# Editing a Nanobody Against a DUF2007 Domain-Containing Protein

The target is a DUF2007 domain-containing protein from the Bacteroidota/Chlorobiota group.

Target sequence: MAKNNQPKTVLASRNTSIISVAESLLNDAGIIYQISKNGVTEIQVTGDENILNARKILIDLEELDFHDNR

Starting nanobody, numbered sequentially along the chain: QVQLVESGGGLVQAGGSLRLSCAASGFTSGIRLSGWYRQAPGKEREFVAAILWSSGSAYYADSVKGRFTISRDNAKNTVYLQMNSLKPEDTAVYYCAVLVIRLGSGVERYKYWGQGTQVTVSS

This is the structural model for those sequences.
Amino acid sequence: MAKNNQPKTVLASRNTSIISVAESLLNDAGIIYQISKNGVTEIQVTGDENILNARKILIDLEELDFHDNR
Amino acid sequence: QVQLVESGGGLVQAGGSLRLSCAASGFTSGIRLSGWYRQAPGKEREFVAAILWSSGSAYYADSVKGRFTISRDNAKNTVYLQMNSLKPEDTAVYYCAVLVIRLGSGVERYKYWGQGTQVTVSS
């Protein structure tokens, strides 16, 4: 497989609290990430293993903020 | 075996204060995000506050910012929610929840809930 350094989105949210928690979790896990803002904040990760791990780490954030204010 | 026990709920007049505790036992190593949720009768459960165990960084729902403070005590393995300036709309069952993430050969995620403690704020 060719090496692909293209960042992939692992979480997108308009909720700044969710984004802040996600950043803290990825930092604790030692996963390097990038922020992209275009109407919504996207957390992006590079590398197949990092992407898989980041998605596993972050899936529970939806349960922490199931019913955020609109 | 992880267990979470909430305490500190009760009946309080509007404008008053309560301090909730969530004592944890049975945890091992891992990334720990501890938090509080609440559910009022006829409503869906909502996020209140969370704290990252490693750094002590705290996060709040907009409805409680400036009134509630989450904290932790490493020695007692306990998370606290200090609730000030309470309003009748804060009436709910409050649940302690903990997310544990372990990194090994893969990512393991575990989510634990307490049984809840009732908070009632009268006008």

Structures and outcomes alike are computed, not measured: each edit is judged by how a structure prediction model rates the interface with and without it, and whether any design really binds is unknown.

## Trial 1: Ser54→Lys with Arg109→Tyr

Ser54 lies in the binder's CDR2 and Arg109 in its CDR3. The starting design has no dependable predicted placement on the target, so neither residue can be assigned a contact. One edit adds a long, positively charged side chain; the other exchanges a positive charge for an aromatic ring.

The pair comes out behind in the prediction, and the starting design remains the best design so far. The variant's placement is equally unsettled, so the contacts offer no explanation.

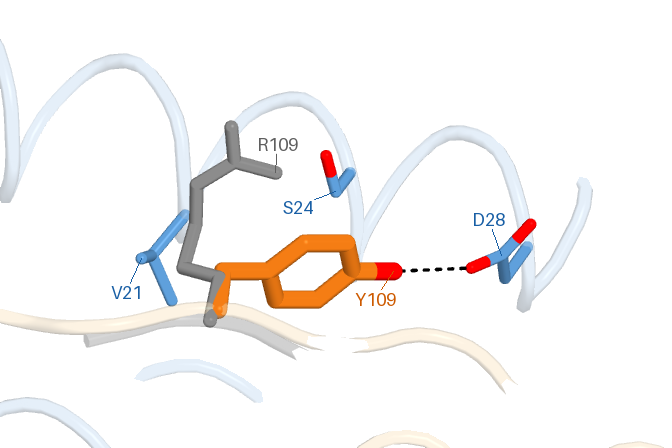
Arg109→Tyr in close-up, with the old binder laid onto the new pose: old side chain gray, new one orange, and target residues Val21, Ser24 and Asp28 blue. Only one of the repeated predictions is pictured each time, with dashes for its possible hydrogen bonds; the text follows the consensus of the predictions, so the two can differ.

## Trial 2: Leu52→Glu

Leu52, in CDR2, is a greasy side chain, again without an assignable contact in the starting design. Glutamate replaces it with a negative charge.

This edit is disfavored by the calculation, and the best design so far does not change. With no reliable pose on either side of the edit, the cause stays open; one possibility is that a charge is unwelcome where the loop would otherwise offer a hydrophobic surface.

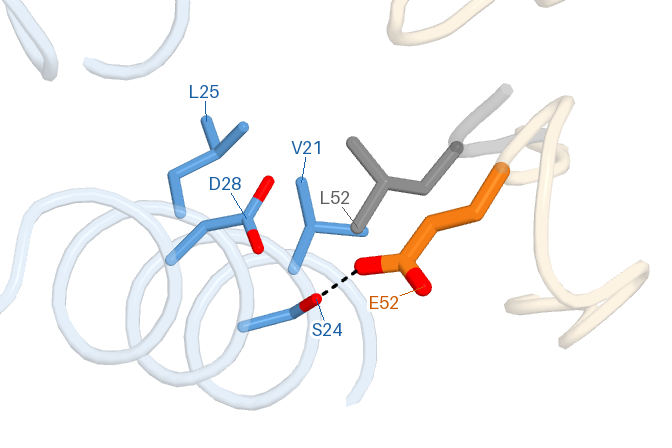
Close-up of Leu52→Glu with target residues Val21, Ser24, Leu25 and Asp28.

## Trial 3: Arg32→Lys

Arg32 belongs to CDR1, and its surroundings in the starting design are as uncertain as those of the earlier positions. Lysine keeps the positive charge on a different, slimmer side chain.

The edit is predicted to be advantageous, and the Lys32 design becomes the best design so far. Its model can be read for contacts, yet Lys32 itself holds no lasting contact with the target. The gain is therefore not explained by anything this residue visibly touches.

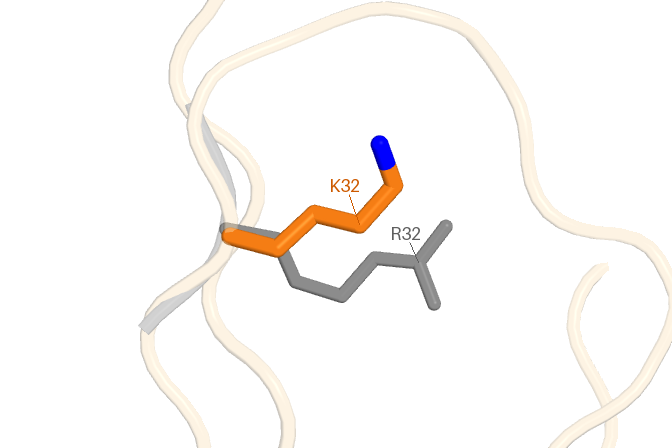
Close-up of Arg32→Lys, where no target residue is close enough to be drawn.

## Trial 4: Ser57→Thr with Arg109→Tyr

In the best design so far, the binder's Ser57 (CDR2) rests against the target's Val21 and hydrogen-bonds to Ser24. Arg109 (CDR3) lies against Ile59 and forms a salt bridge with Asp60. The edits add a methyl group at 57 and remove the charge at 109.

Together they fall far behind in the prediction, and the Lys32 design is kept. The variant has no trustworthy placement. Tyrosine cannot replace arginine's charge pairing with Asp60, which may contribute, but the trial does not separate the two edits.

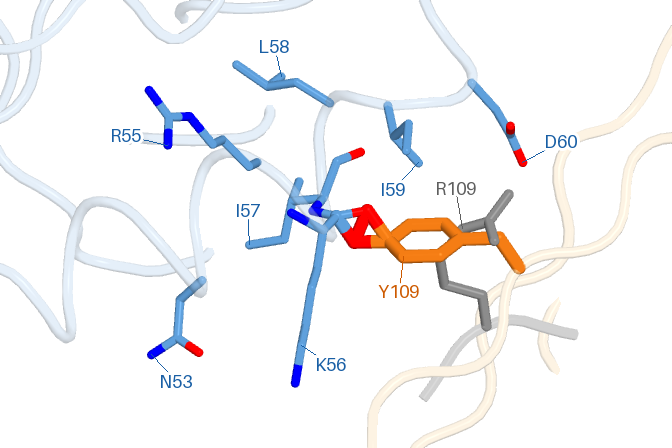
Close-up of Arg109→Tyr with target residues Asn53, Arg55, Lys56, Ile57, Leu58, Ile59 and Asp60.

## Trial 5: Ser55→Tyr

Ser55, in CDR2, hydrogen-bonds to the target's Ser24. Tyrosine also carries a hydroxyl, but on a large aromatic ring.

The calculation disfavors the change, so the best design so far stands. The predicted contacts are no longer dependable. A likely reason is bulk: a ring may not fit where a small serine did.

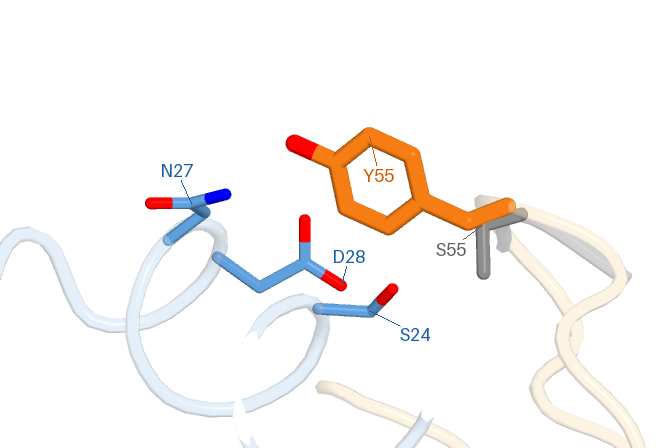
Close-up of Ser55→Tyr with target residues Ser24, Asn27 and Asp28.

## Trial 6: Ser55→Arg with Arg109→Asp

The same serine, bonded to the target's Ser24, now becomes a long, positively charged arginine. At 109, the arginine paired with Asp60 and lying against Ile59 becomes a negatively charged aspartate.

The combination is predicted to be severely damaging, and nothing is carried forward. No reliable pose remains. Placing Asp109 near the target's Asp60 would set like charges against each other, a plausible part of the loss, though Arg55 may share in it.

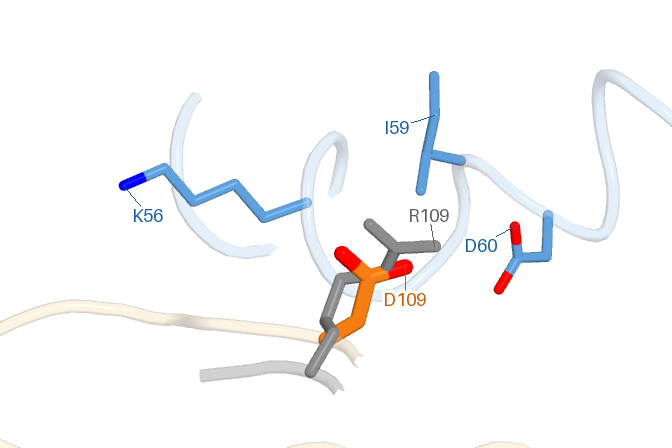
Close-up of Arg109→Asp with target residues Lys56, Ile59 and Asp60.

## Trial 7: Ile31→Ala

Ile31, in CDR1, packs against the target's Asp28 and Ala29. Alanine keeps the hydrophobic character but removes most of the side chain.

This single edit puts the design far behind in the prediction; the best design so far is unchanged. The model loses its settled placement, perhaps because alanine is too small to fill the space isoleucine occupied.

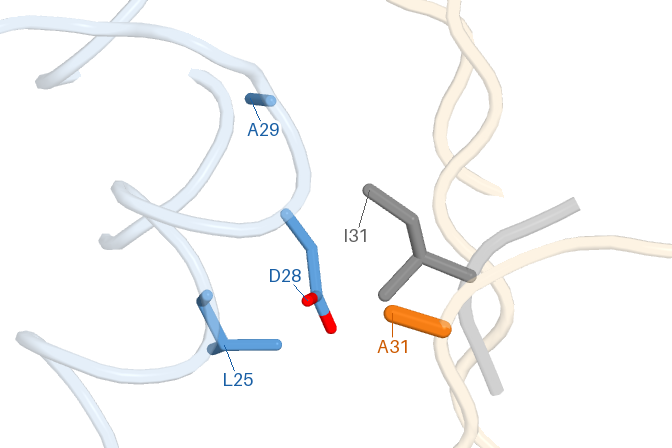
Close-up of Ile31→Ala with target residues Leu25, Asp28 and Ala29.

## Trial 8: Leu33→Val

Leu33, also in CDR1, makes only light contact with the target's Val21 and Leu61. Valine is a slightly smaller hydrophobic residue.

The variant comes out behind, by a plain margin, and is not kept. Its contacts cannot be read with confidence. The shorter side chain may reach the target less well, although the light original contact makes this a tentative reading.

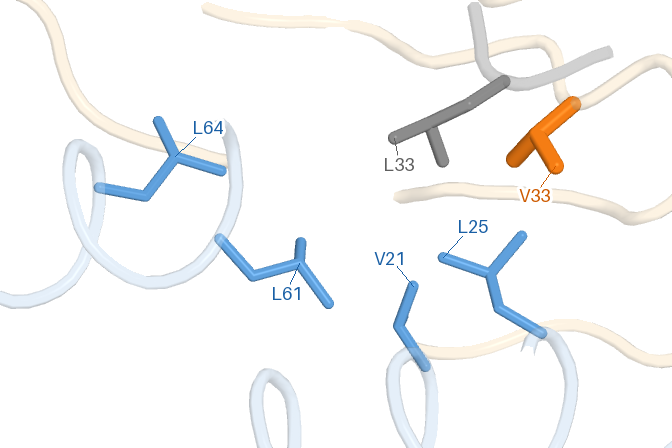
Close-up of Leu33→Val with target residues Val21, Leu25, Leu61 and Leu64.

## Trial 9: Leu99→Tyr with Arg102→Ser

Both positions are in CDR3. Leu99 lies against the target's Asp60, while Arg102 has no lasting target contact. The edits introduce an aromatic ring at 99 and a small, uncharged residue at 102.

As a pair they are predicted to be damaging, and the best design so far remains the Lys32 design. The variant has no firm pose. Tyrosine's extra bulk beside Asp60 may be awkward, but the result belongs to both edits.

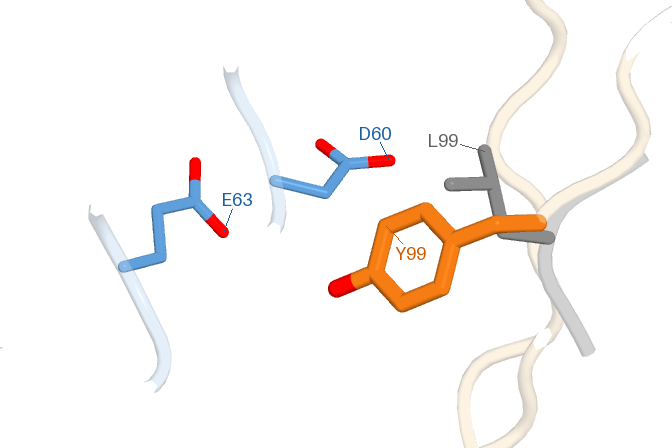
Close-up of Leu99→Tyr with target residues Asp60 and Glu63.

## Trial 10: Tyr59→Ile

Tyr59, in CDR2, packs against the target's Ser17, Ile18, Val21 and Leu64. Isoleucine is smaller and has neither ring nor hydroxyl.

The edit is strongly favored by the calculation, and the design carrying Lys32 and Ile59 becomes the best so far. Ile59 keeps Ser17, Ile18 and Val21 but gives up Leu64. Elsewhere, Lys32 now packs on Leu25 and Leu52 on Val21, and the backbone of Val107 hydrogen-bonds to Lys56; Ile31 loses Asp28 and Ala29, and Ser54 loses its hydrogen bond to Asp28. A compact, wholly hydrophobic side chain probably suits Ile18 and Val21 better.

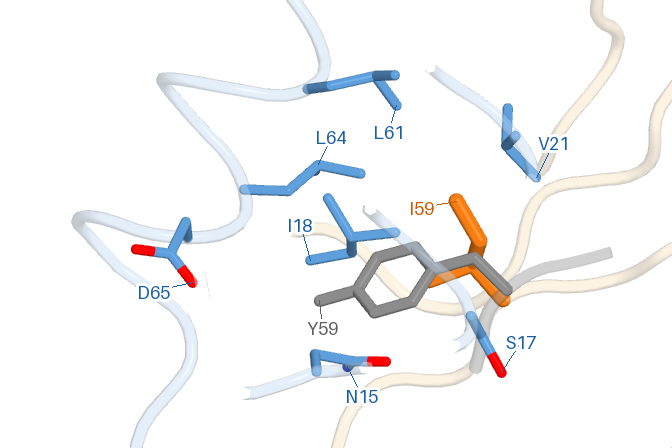
Close-up of Tyr59→Ile with target residues Asn15, Ser17, Ile18, Val21, Leu61, Leu64 and Asp65.

## Trial 11: Leu33→Ser

Leu33 still touches the target's Val21 and Leu61 lightly. Serine makes this position both smaller and polar.

The prediction places the variant far behind, so the Ile59 design is retained. No dependable contacts survive. Serine offers little to hydrophobic neighbors, which probably matters here.

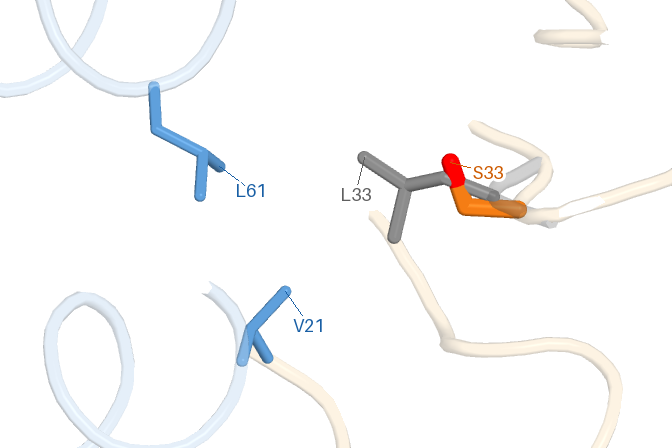
Close-up of Leu33→Ser, laid onto the earlier design's pose, with target residues Val21 and Leu61.

## Trial 12: Ile59→Tyr with Leu99→Arg

Ile59 packs on the target's Ser17, Ile18 and Val21; Leu99 has slight contact with Ile57 and Asp60. The first edit restores the ring at 59, and the second puts a positive charge at 99.

This combination is heavily disfavored, and the best design so far is untouched. The pose becomes unreliable. The loss agrees with the earlier preference for isoleucine over tyrosine at 59, but Arg99 could also be responsible for some of it.

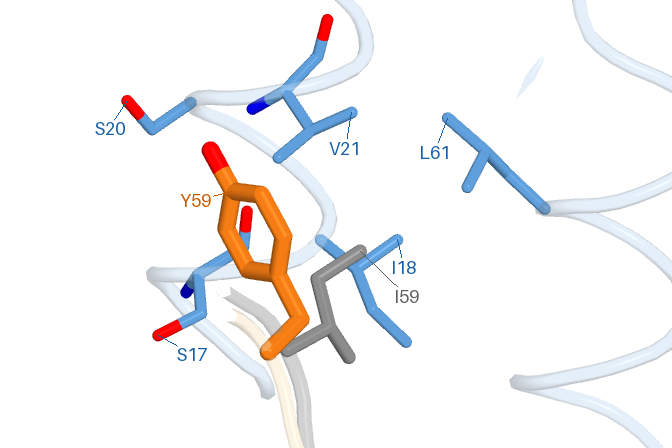
Close-up of Ile59→Tyr, laid onto the earlier design's pose, with target residues Ser17, Ile18, Ser20, Val21 and Leu61.

## Trial 13: Leu99→Met with Ile101→Gly

Leu99 grazes the target's Ile57 and Asp60, while its CDR3 neighbor Ile101 packs on Ile57. Methionine is a flexible hydrophobic replacement; glycine has no side chain beyond a hydrogen.

The two edits together are predicted to be highly damaging and are dropped. The model no longer places the binder firmly. Glycine cannot supply isoleucine's hydrophobic contact with Ile57, a likely contributor, though neither edit is tested alone.

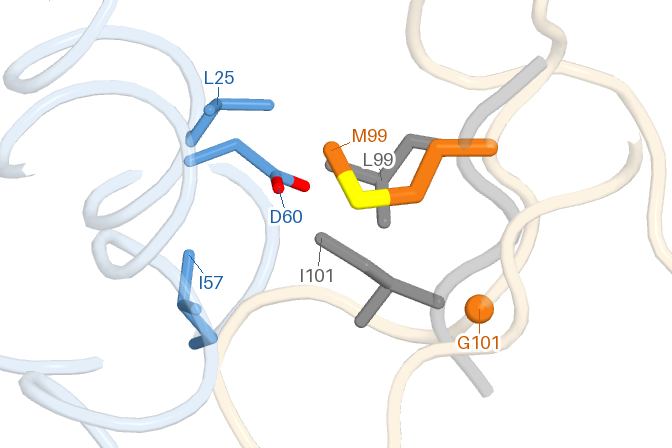
Close-up of Leu99→Met and Ile101→Gly, laid onto the earlier design's pose, with target residues Leu25, Ile57 and Asp60.

## Trial 14: Leu52→Ala with Ala58→Thr

Both residues are in CDR2. Leu52 packs on the target's Val21, Ser24 and Leu25; Ala58 lightly meets Ser17. One side chain shrinks while the other gains a methyl and a hydroxyl.

The pair comes out far ahead in the prediction, and both edits join Lys32 and Ile59 in the best design so far. Ala52 only brushes Val21 and Ser24, while Thr58 lightly meets Ser17 and Val21. Leu33 now packs on Leu25, Ser54 hydrogen-bonds to Asp28 and Ser55 to Ser24; Lys32 loses Leu25, and Val107 loses its backbone bond to Lys56. Perhaps the smaller residue at 52 makes room for these neighbors, but the gain belongs to the pair.

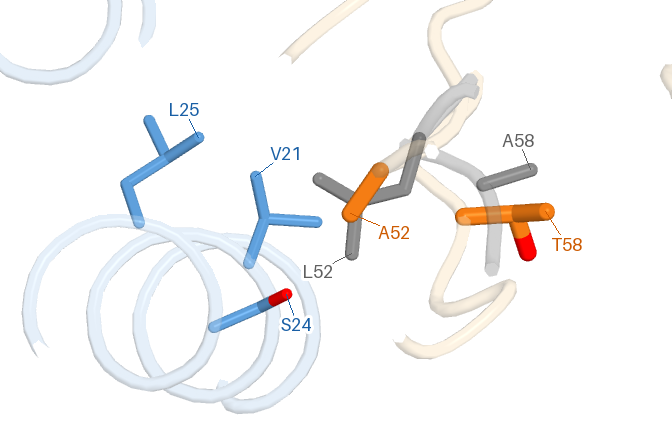
Close-up of Leu52→Ala and Ala58→Thr with target residues Val21, Ser24 and Leu25.

## Trial 15: Ser57→Asn with Leu103→Val

Ser57 packs on the target's Ser20 and Val21, and Leu103, in CDR3, on Ala29. Asparagine is larger and still polar; valine is a smaller hydrophobic residue.

The pair is predicted to be tolerated, with essentially no change, so the best design so far stays. Asn57 hydrogen-bonds to Ser20, including its backbone, and packs on it but not on Val21. Val103 keeps Ala29, and the Val107 backbone bond to Lys56 returns. These exchanges may simply balance.

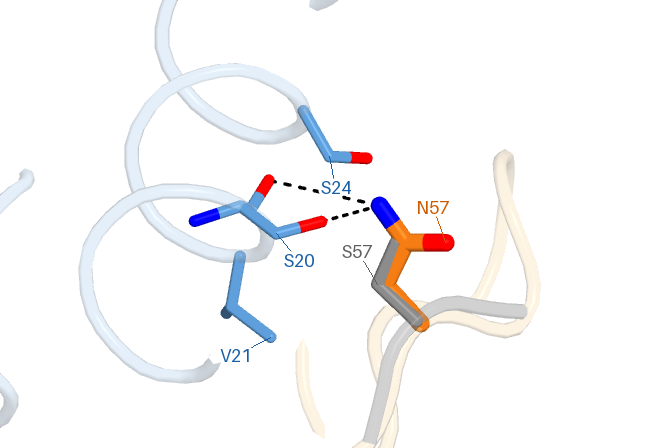
Close-up of Ser57→Asn with target residues Ser20, Val21 and Ser24.

## Trial 16: Ser55→Thr with Arg102→Ser

Ser55 hydrogen-bonds to the target's Ser24; Arg102 has no lasting contact. Threonine keeps the hydroxyl and adds a methyl, whereas serine removes the charge at 102.

The calculation finds the pair level with the best design so far, which is kept. Thr55 retains the hydrogen bond and also packs on Ser24. Ser54 gains a bond to Ser24, while Leu33 loses Leu25. Keeping the hydroxyl probably helps make the change at 55 acceptable.

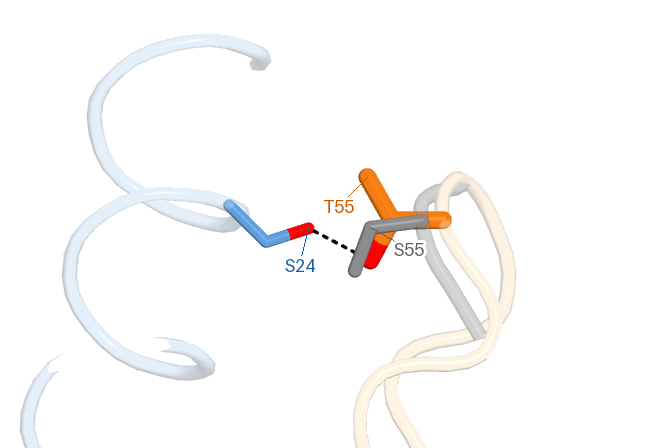
Close-up of Ser55→Thr with target residue Ser24.

## Trial 17: Ser57→Asn

Here the asparagine edit stands alone, replacing the serine that packs on the target's Ser20 and Val21.

It is tolerated in the prediction, neither ahead nor behind to any meaningful degree, and is not carried forward. Asn57 packs on both residues and hydrogen-bonds to Ser20 and its backbone. Its polar side chain appears compatible with this spot, but the added bonds bring no predicted gain.

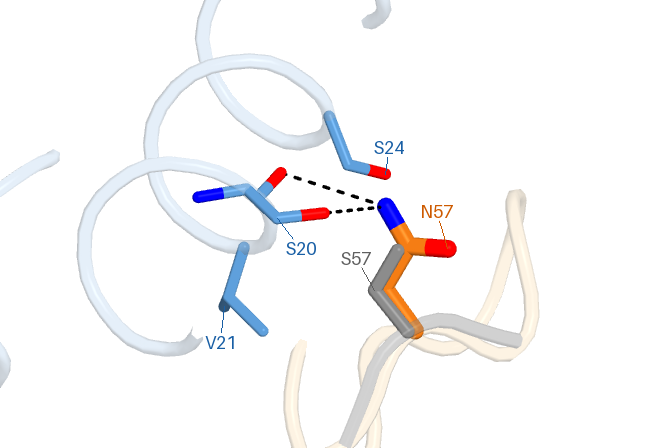
Close-up of Ser57→Asn as a single edit, with target residues Ser20, Val21 and Ser24.

## Trial 18: Ser55→Thr

Threonine at 55 is now tested without the change at 102. The serine it replaces hydrogen-bonds to the target's Ser24.

Again the outcome is about even, and the best design so far keeps Ser55. Thr55 preserves the bond and packs on Ser24, and Ser54 also gains a bond there. The small added methyl seems to fit without improving the prediction.

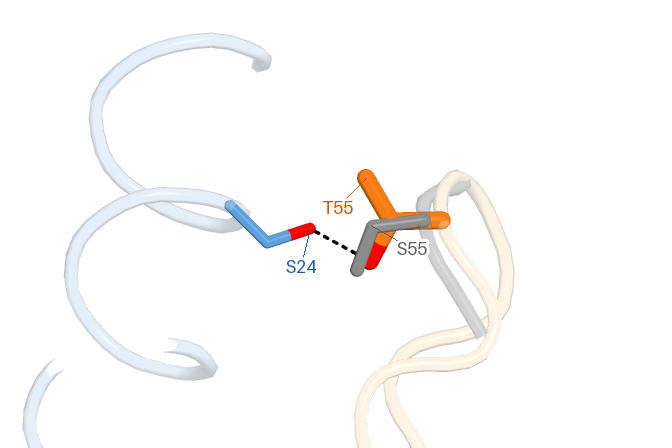
Close-up of Ser55→Thr as a single edit, with target residue Ser24.

## Trial 19: Leu103→Val

Leu103 packs on the target's Ala29. Valine, tested alone, retains a hydrophobic side chain but shortens it.

The edit is predicted to be tolerated, with no clear shift, and leucine stays. Val103 makes light contact with Ala29 and Ile57. Either hydrophobic residue apparently serves here.

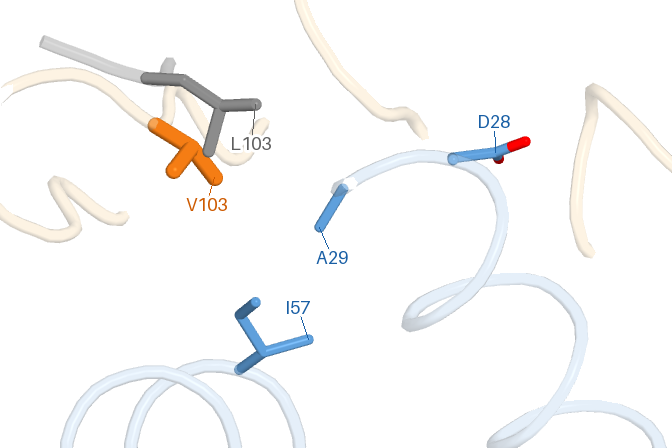
Close-up of Leu103→Val with target residues Asp28, Ala29 and Ile57.

## The final design

The overall best is the design from Trial 14, carrying Lys32, Ala52, Thr58 and Ile59. It is predicted to be far ahead of the starting design, with a confidently modelled interface.

Final sequence: QVQLVESGGGLVQAGGSLRLSCAASGFTSGIKLSGWYRQAPGKEREFVAAIAWSSGSTIYADSVKGRFTISRDNAKNTVYLQMNSLKPEDTAVYYCAVLVIRLGSGVERYKYWGQGTQVTVSS

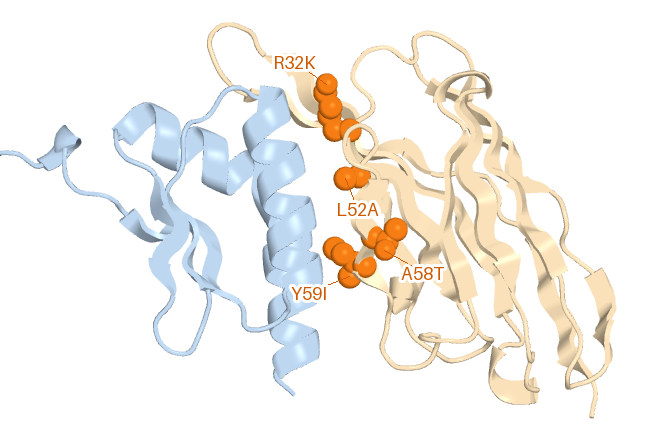
The whole final complex, with the target pale blue, the binder pale orange, and the side chains that differ from the start shown as orange spheres.

## What this target wants from a binder

The predictions favor a binder that meets the target's helical surface with compact hydrophobic residues, small polar ones and well-placed positive charge. At 59, isoleucine is clearly preferred to tyrosine, facing Ser17, Ile18 and Val21. At 33, leucine outperforms both valine and serine, and in the final model it packs on Leu25. Ile101 meets Ile57, but its value is uncertain because glycine was tried only alongside another edit. Position 103 accepts leucine or valine.

In CDR2, small residues do well. Position 55 accepts serine or threonine near Ser24, while tyrosine is disfavored. Position 57 accepts serine or asparagine; threonine there remains unresolved. Glutamate at 52 is disfavored, whereas alanine succeeds together with Thr58, so their shares are unknown.

Arg109 pairs with the target's Asp60, as does Lys111, and also contacts Lys56 and Ile59. Every replacement of Arg109 came with a second edit and fell behind, so keeping its positive charge is prudent rather than proven. Lysine is favored over arginine at 32, for reasons the contacts leave unclear, though it packs on Asp28 in the final model.

What to avoid, then, is bulk at 55 or 59, lost hydrophobic reach at 33, and negative charge near Asp60. Trimming Ile31 was also costly, but in an earlier design whose contacts there later changed. One untested concern remains: the binder's Asp62 sits close to the target's Asp68, a pairing of like charges.